Shaping a nanobody against a bacterial FAD-binding domain

A tyrosine sits on a surface loop of the target, a bacterial FAD-binding PCMH-type domain-containing protein, and the starting nanobody surrounds it with framework and CDR side chains. Everything said here about structure and binding comes from computational prediction rather than measurement.

The target sequence is: MKPAVFDYLAGDSLADAKAALSAGVKPMAGNQSLGPMLNLRLARPGRLVDIAMLPELRAVAETATGLRLGAAITHAEIEDGEAPDPTGGWLREAAAGIAYRAVRNRGTLGGSLAHADPAADWAIVMTGLNATAIIDGPAGRREIAMADFITGPFATALGEGDLLVAIEVPKPGPDARWGYWKFCRQIGEFAKASATVLVDPAKHVNRCVLGALGRQPLVLAESQAVIEGRLSPRDAVAQALPGWPPEALALHATALERALAQANGE

The starting nanobody is: QVKLEESGGGLVQAGGSLRLSCAASGSIDSNFLIGWFRQAPGKEREFVADISLNDGSTYYADSVKGRFTIYRDNYKNTVYLQMNSLKPEDTAVYYCNAANILSGIQYWGQGTQVTVSS

Predicted starting complex, target first:
Amino acid sequence: MKPAVFDYLAGDSLADAKAALSAGVKPMAGNQSLGPMLNLRLARPGRLVDIAMLPELRAVAETATGLRLGAAITHAEIEDGEAPDPTGGWLREAAAGIAYRAVRNRGTLGGSLAHADPAADWAIVMTGLNATAIIDGPAGRREIAMADFITGPFATALGEGDLLVAIEVPKPGPDARWGYWKFCRQIGEFAKASATVLVDPAKHVNRCVLGALGRQPLVLAESQAVIEGRLSPRDAVAQALPGWPPEALALHATALERALAQANGE
Amino acid sequence: QVKLEESGGGLVQAGGSLRLSCAASGSIDSNFLIGWFRQAPGKEREFVADISLNDGSTYYADSVKGRFTIYRDNYKNTVYLQMNSLKPEDTAVYYCNAANILSGIQYWGQGTQVTVSS
């Protein structure tokens, strides 16, 4: 089917998109919604703003500390290397693990994060990389750490009239290491358990994150002890998830073990 | 969540036809692709066809183009796979799949057996 280009306000700027949203025009981004559902029907007085066509939301820009990726960049564009990957392949690897190719051709980085499904890949990956969400709303632009952007299952810091415009990913130091592991019953299923590990010696970063918890990703307070081998993944997970069933604890602990192994080149 | 209920599998002679049905329920909306994968014994699960709940666009694996047609019932969240000119190579367990375009999360049915005898 054809690309989704519909009637929208004159001008191709974010300011025009924000004005349309405040007037009740629904956003769309290649079937991605940042709040209200995207709708291609000709409903009265249905108008859509196609934010996927906004240059600002498709832009890639270097920053002082990393790379800012426009929210409308697709999973396939990251997977194919059409969007730069400041991590040297980690984002590309994560994108390639999302669903199957037809989904990756249409799904966007911003749409996935704004949807905030607890089992989704980008939520835990971007939390693990300590990425920053760039939000532009009625009160102006603001930046929020990814760990604070996702506030619960299917819930974010986005308010009415807000747009998630970009994600800023810190550039890893020269000796940085990363692992990401998820358990699914079938290829492309949502994760039953997932974990990321980031070790960046030049920046003194030691970060372990658990995902697929039915809530926002959980950054482990004892990340450094886990990475340094002073606290086992099994014990760290048991401490972080009190009262969870033993089978779930074991699966999350194994995910963390495997993410650690990946980060260590094993 | 999303639940998928498959039906319509069975035994058919080569050259025959079958129609598979997948009824989707739960937290499903226009952000989903619904489709079919299949897995023959000893082989990897492979994509067959899907349809977008947003715009009705379809996509087919090369091995089934021209023989299979995927379509939806607009009044129910039910997707059908019409399989014509069936070959023994089409013998597999067929799984319904629902994929959320926003999150990339997928849901799977239990599978239905299709057996094509020569």

Numbering is sequential along each chain, with no antibody scheme applied. The target's tyrosine, Tyr100, meets binder Phe37, Phe47, Asp50 and Gln106, while CDR3 also reaches the helical target residues Arg106, Ser112 and His115. Every swap is in the binder, and each step is compared with the baseline, the best design so far.

The first step combines p.Ile101Ser and p.Leu102Lys in CDR3. Ile101 rests against target Arg106, while Leu102 touches target His115 and hydrogen-bonds through its backbone to Ser112. The variant is predicted to bind far more weakly and is dropped. It has no reliable placement on the target. Losing hydrophobic surface or adding a charge could be responsible, but the swaps cannot be separated.

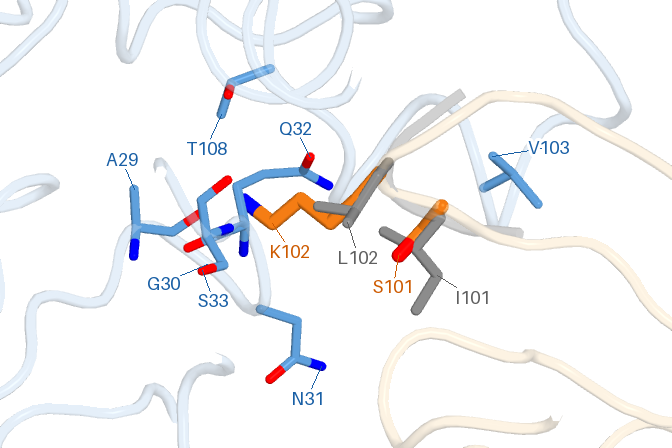
The swaps p.Ile101Ser and p.Leu102Lys are overlaid on the baseline pose near target Val103 and Thr108, with old side chains gray, new ones orange and target residues blue. Throughout, dashed lines are the polar contacts of just the one model drawn; the description keeps to bonds found in a majority of the models.

In CDR2, p.Asp55Asn neutralizes a residue with no persistent target contact. Predicted binding is reduced, so Asp55 stays. The model cannot place this variant with confidence, and the contacts do not explain why.

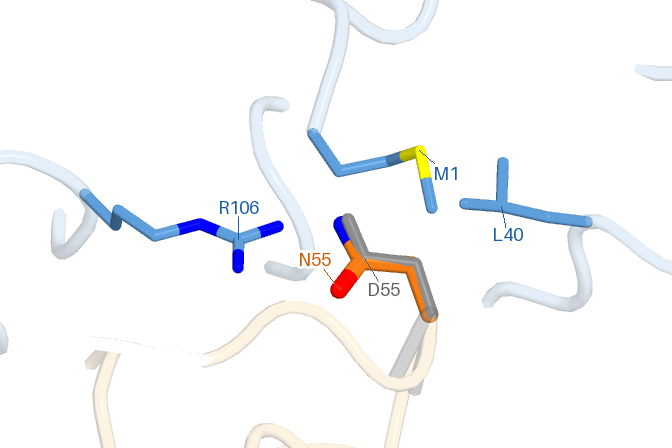
The swap p.Asp55Asn is overlaid on the baseline pose, with target Met1, Leu40 and Arg106.

The next step pairs p.Leu33Thr in CDR1 with p.Asn100Asp in CDR3. Leu33 lies against target Val103, and Asn100 hydrogen-bonds to target His115. The result is a poorer predicted binder, and neither swap is kept. Its pose is uncertain; reduced nonpolar contact with the valine and the added negative charge are both possible causes.

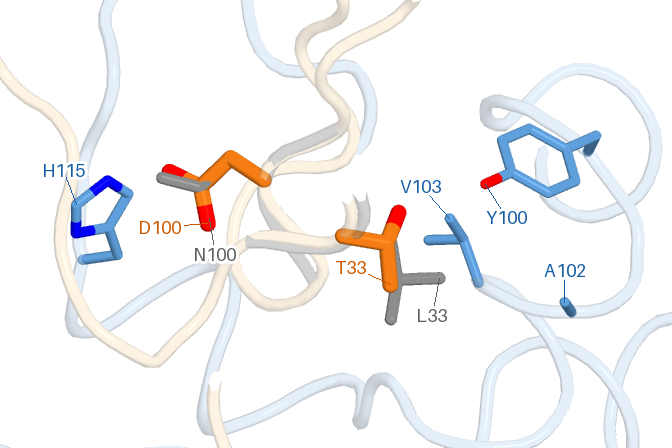
The swaps p.Leu33Thr and p.Asn100Asp are overlaid on the baseline pose, with target Tyr100, Val103 and His115.

With p.Ser103Arg, a long cation replaces a small CDR3 residue lying against target Asp117 and Ala120. The swap is expected to hurt and is discarded. No dependable pose emerges. Although an arginine could pair with the aspartate, it may be too large for this space.

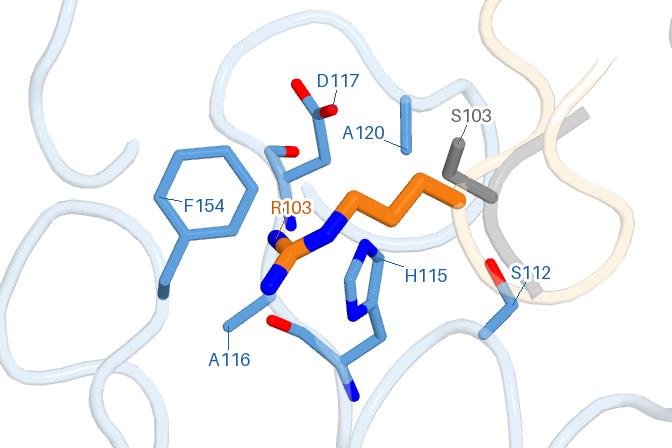
The swap p.Ser103Arg is overlaid on the baseline pose, with target His115, Asp117 and Ala120.

The swap p.Leu33Ile moves the branch point of the side chain that touches target Val103. This design is predicted to bind more tightly and becomes the baseline. Ile33 keeps the valine contact and also reaches target Arg106, which gains a hydrogen bond from the backbone of binder Ser57 and contact with binder Tyr59. The new hydrophobic shape probably helps CDR2 settle around the arginine.

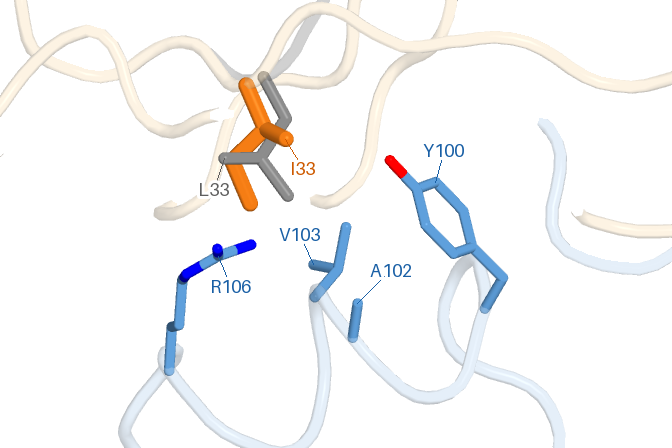
The swap p.Leu33Ile is shown with target Tyr100, Ala102, Val103 and Arg106.

In CDR3, p.Ile105His changes a residue that now leans on target Phe190. Predicted binding is improved, and His105 joins Ile33 in the baseline. The histidine retains the Phe190 contact, and binder Ser52 comes up against target Arg106. A polar ring may suit a phenylalanine flanked by acidic residues such as Glu189, though the benefit could also be indirect.

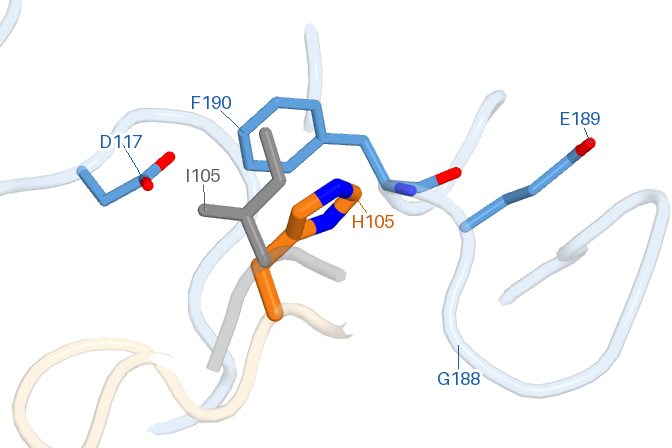
The swap p.Ile105His is shown with target Asp117, Glu189 and Phe190.

The following step is p.Leu102Asn. Here the leucine contacts target Leu38, Gly111 and His115, with its backbone bonded to Ser112. The variant is predicted to bind more weakly and is set aside. Asn102 still touches Gly111 and His115, but the pose shifts. Binder Phe47 leaves target Ala102, and binder Gln106 and Trp108 lose hydrogen bonds to the backbone of target Gly188 and Ile187. In this setting the amide apparently gives up hydrophobic contact without finding polar partners.

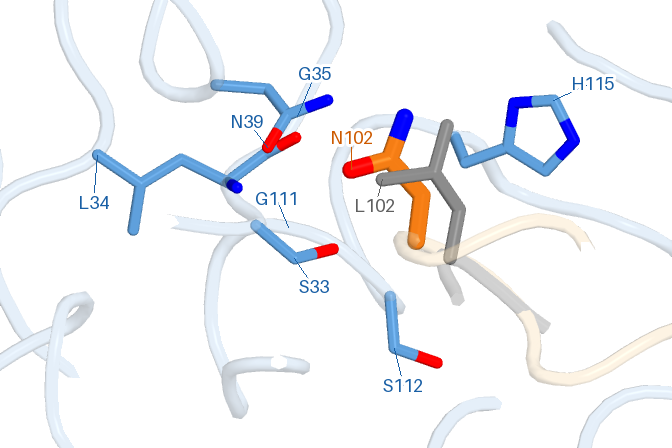
The swap p.Leu102Asn is shown with target Gly111, Ser112 and His115.

In CDR1, p.Ser30Asp adds a charge at a position with no lasting target contact. Predicted binding is essentially unchanged, and the baseline stands. Asp30 finds no partner either, which probably accounts for the tolerance. Binder Gln106 and Trp108 again lose their bonds to the target backbone, suggesting that these are not decisive.

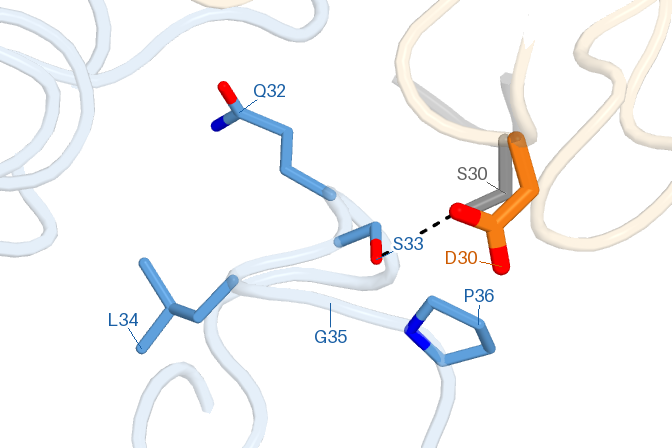
The swap p.Ser30Asp is shown with target Gln32, Ser33 and Pro36.

At the base of CDR3, p.Asn97Gly removes a side chain that only grazes target Tyr100. The variant is a much poorer predicted binder and is dropped. Its placement is unreliable. So light a contact hardly explains the loss; glycine may instead loosen the loop that presents the neighboring residues.

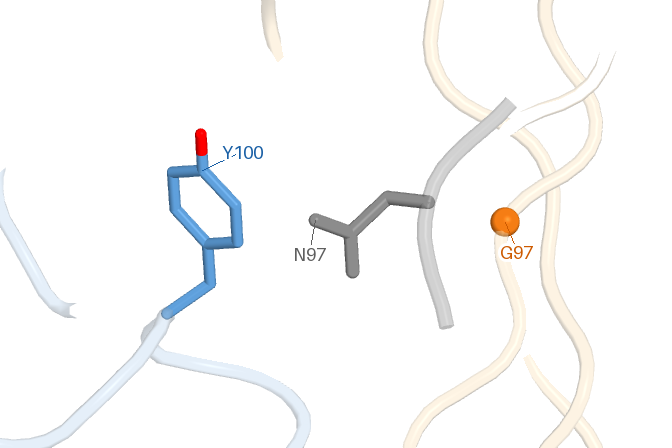
The swap p.Asn97Gly is shown with target Tyr100.

Next, p.Ser52Asp accompanies p.Leu102Asn. Ser52, in CDR2, touches target Arg106, and Leu102 sits against target Leu38, Gly111 and His115 while bonding to Ser112. Predicted binding is greatly reduced, and the pair is discarded. No trustworthy pose is found. The loss exceeds that of p.Leu102Asn alone, which suggests that the aspartate adds a cost.

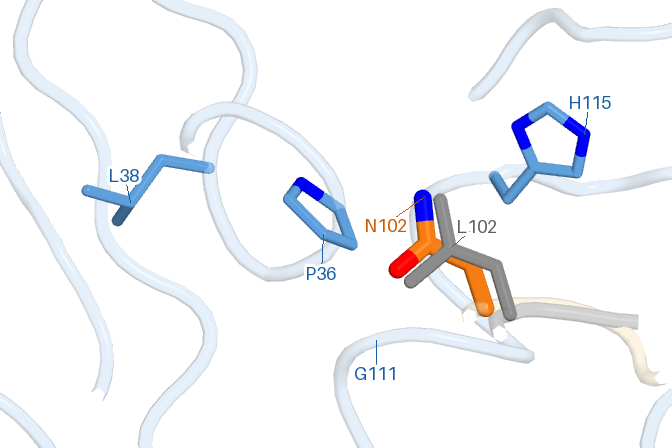
The swap p.Leu102Asn is shown with target Pro36, Leu38, Gly111 and His115.

Another step couples p.Asn100Thr with p.Leu102Asn. In this baseline Asn100 only brushes target Val103 and His115, and Leu102 has the same contacts as before. The pair yields a better predicted binder, and both swaps enter the baseline. Thr100 lightly touches Val103. Asn102, still against Gly111, now hydrogen-bonds to both the side chain and backbone of target Thr108, and through its own backbone to His75. Binder Ser103 leaves target Asp117, bonds to Ser112 and His115, and touches Phe190, while binder Gln106 releases Gly188. Since Asn102 alone is unfavorable, the threonine plausibly shapes the loop so that the amide finds partners. Thr100 is not tested alone, however, so its separate contribution is unknown.

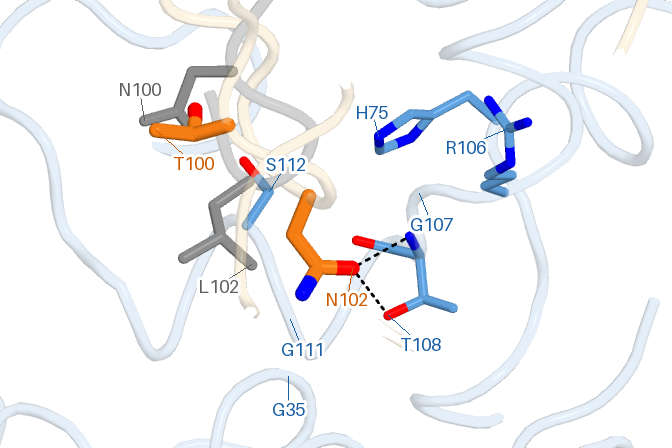
The swaps p.Asn100Thr and p.Leu102Asn are shown with target His75, Thr108, Gly111 and Ser112.

Together, p.Ser52Asp and p.Asp55Asn relocate a negative charge within CDR2. Ser52 lies against target Arg106, whereas Asp55 has no regular partner. The combination is expected to hurt and is not retained. Asp52 does form a salt bridge with Arg106, Asn55 touches target Asn31, and binder Gln106 gains contacts with target Ala99 and Gly188. These additions do not explain the decline, although binder Asp50 already pairs with that arginine in the baseline, so another acid may have little to offer.

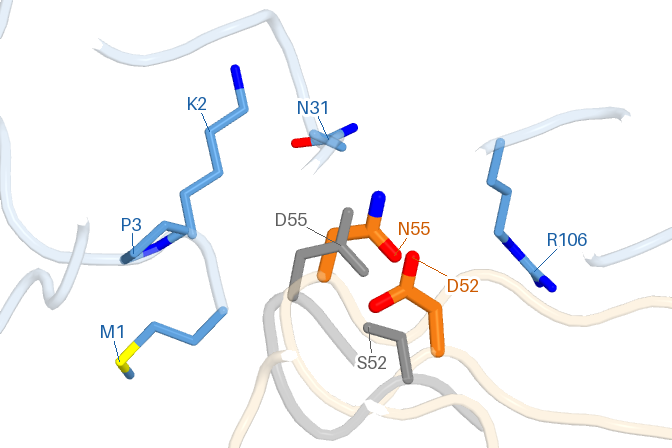
The swaps p.Ser52Asp and p.Asp55Asn are shown with target Asn31 and Arg106.

The swaps p.Asn102Leu and p.His105Phe make CDR3 more hydrophobic. Asn102 bonds to target His75 and Thr108, and His105 rests on target Phe190. This variant is predicted to bind much more weakly, so both polar residues stay. Leu102 returns to target Ser112 and His115, and Phe105 touches target Glu189 and Phe190. Binder Ser103 loses its hydrogen bonds to Ser112 and His115, and binder Trp108 loses its bond to Glu189. Disruption of this polar network is the likely cause, though neither swap can be singled out.

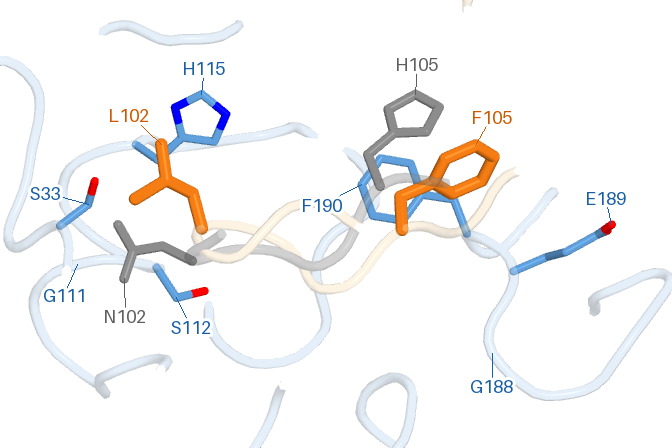
The swaps p.Asn102Leu and p.His105Phe are shown with target Ser112, His115, Glu189 and Phe190.

With p.Gly104Asp, an acid replaces a CDR3 glycine that skims target Ala99, Val103 and Phe190. Predicted binding is sharply reduced, and the glycine remains. Asp104 makes only glancing contact with target Glu189 and Phe190, and the nanobody shifts. Binder Phe47 and Asp50 find new partners, but Ile33 loses target Val103, Tyr59 loses Ala102, and Asn102 loses His75. The loop probably needs the small size or flexibility of glycine, and repulsion from Glu189 may add to the cost.

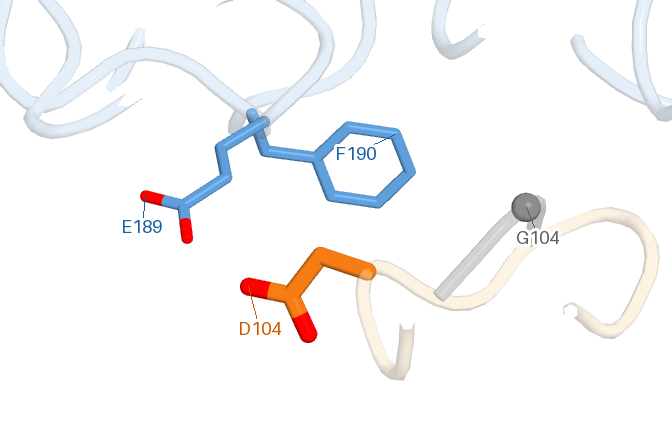
The swap p.Gly104Asp is shown with target Glu189 and Phe190, the old binder being overlaid on the new pose.

The swap p.Gln106Met alters a CDR3 residue lying against target Tyr100. Predicted binding stays about the same, and Gln106 is retained. Methionine keeps the tyrosine contact and adds target Ala99, Gly188 and Glu189. The position seems to accept a long, flexible side chain with or without an amide, and the broader contact brings no evident benefit.

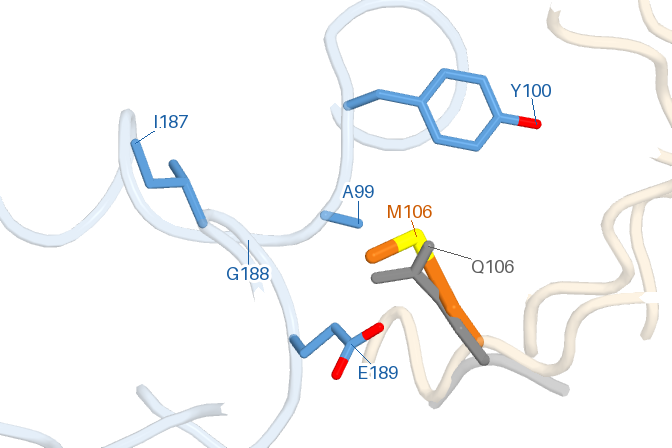
The swap p.Gln106Met is shown with target Ala99, Tyr100, Gly188 and Glu189.

On its own, p.Ser52Asp changes the serine beside target Arg106 while leaving binder Asp55 in place. It gives a far poorer predicted binder and is rejected. Asp52 only brushes target Gln32 and Arg106. Binder Ser57 and Tyr59 lose their hold on the arginine, and Tyr59 also leaves target Asn105, although binder Gln106 gains Ala99 and Gly188. Crowding acids at binder positions 50, 52 and 55 may distort CDR2, which would fit the milder loss when Asp55 is neutralized too.

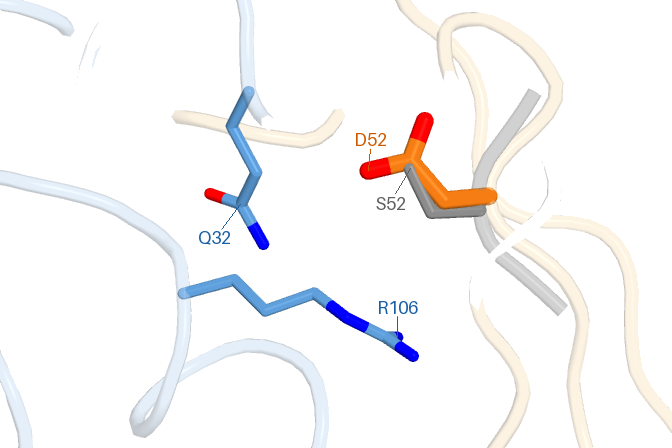
The swap p.Ser52Asp is shown with target Gln32 and Arg106.

The swap p.Asp50Tyr replaces the CDR2 residue that forms a salt bridge with target Arg106. It is expected to hurt considerably and is not kept. Tyr50 lies against target Tyr100 and hydrogen-bonds to it, as does binder Asn97, while binder Asp55 takes up a salt bridge with Arg106. Yet binder Ile33, Ser52 and Ser57 all lose the arginine. Asp50 probably holds that side chain where its neighbors can enclose it, a role the new contacts do not replace.

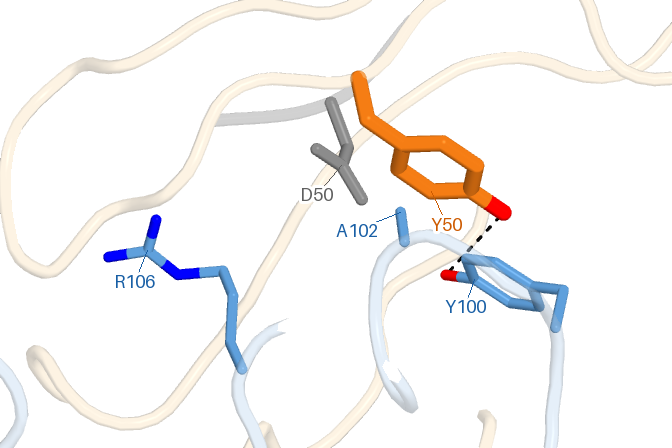
The swap p.Asp50Tyr is shown with target Tyr100, Ala102 and Arg106.

The best design overall carries p.Leu33Ile, p.Asn100Thr, p.Leu102Asn and p.Ile105His. It is predicted to bind far more tightly than the starting nanobody, and its interface is modelled with confidence.

Its sequence is: QVKLEESGGGLVQAGGSLRLSCAASGSIDSNFIIGWFRQAPGKEREFVADISLNDGSTYYADSVKGRFTIYRDNYKNTVYLQMNSLKPEDTAVYYCNAATINSGHQYWGQGTQVTVSS

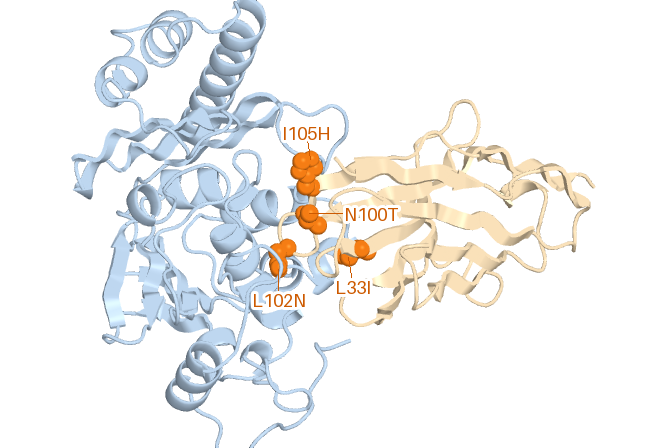
The final complex is shown with the target pale blue, the binder pale orange and the side chains that differ from the start as orange spheres.

The predictions favor a binder that encloses target Arg106. This calls for an acid at binder position 50, a small neutral residue at 52, hydrogen bonding from Ser57, and nonpolar surface from Ile33, Tyr59 and Ile101. Along target His75, Thr108, Ser112 and His115, they favor compact hydrogen-bonding residues, namely Ser103 and Asn102, the latter in the company of Thr100. Histidine at binder position 105 suits target Phe190, and Trp108 bonds to the adjacent Glu189. Target Tyr100 is met by binder Phe37 and by either glutamine or methionine at 106.

The predictions disfavor an acid at binder position 52 or 104, bulky residues at 50 or 103, glycine at 97, neutralizing Asp55, and making 102 and 105 hydrophobic together. Extra contacts, even a salt bridge, do not in themselves improve predicted binding. The favored designs keep the arginine enclosed and let CDR3 meet its polar partners.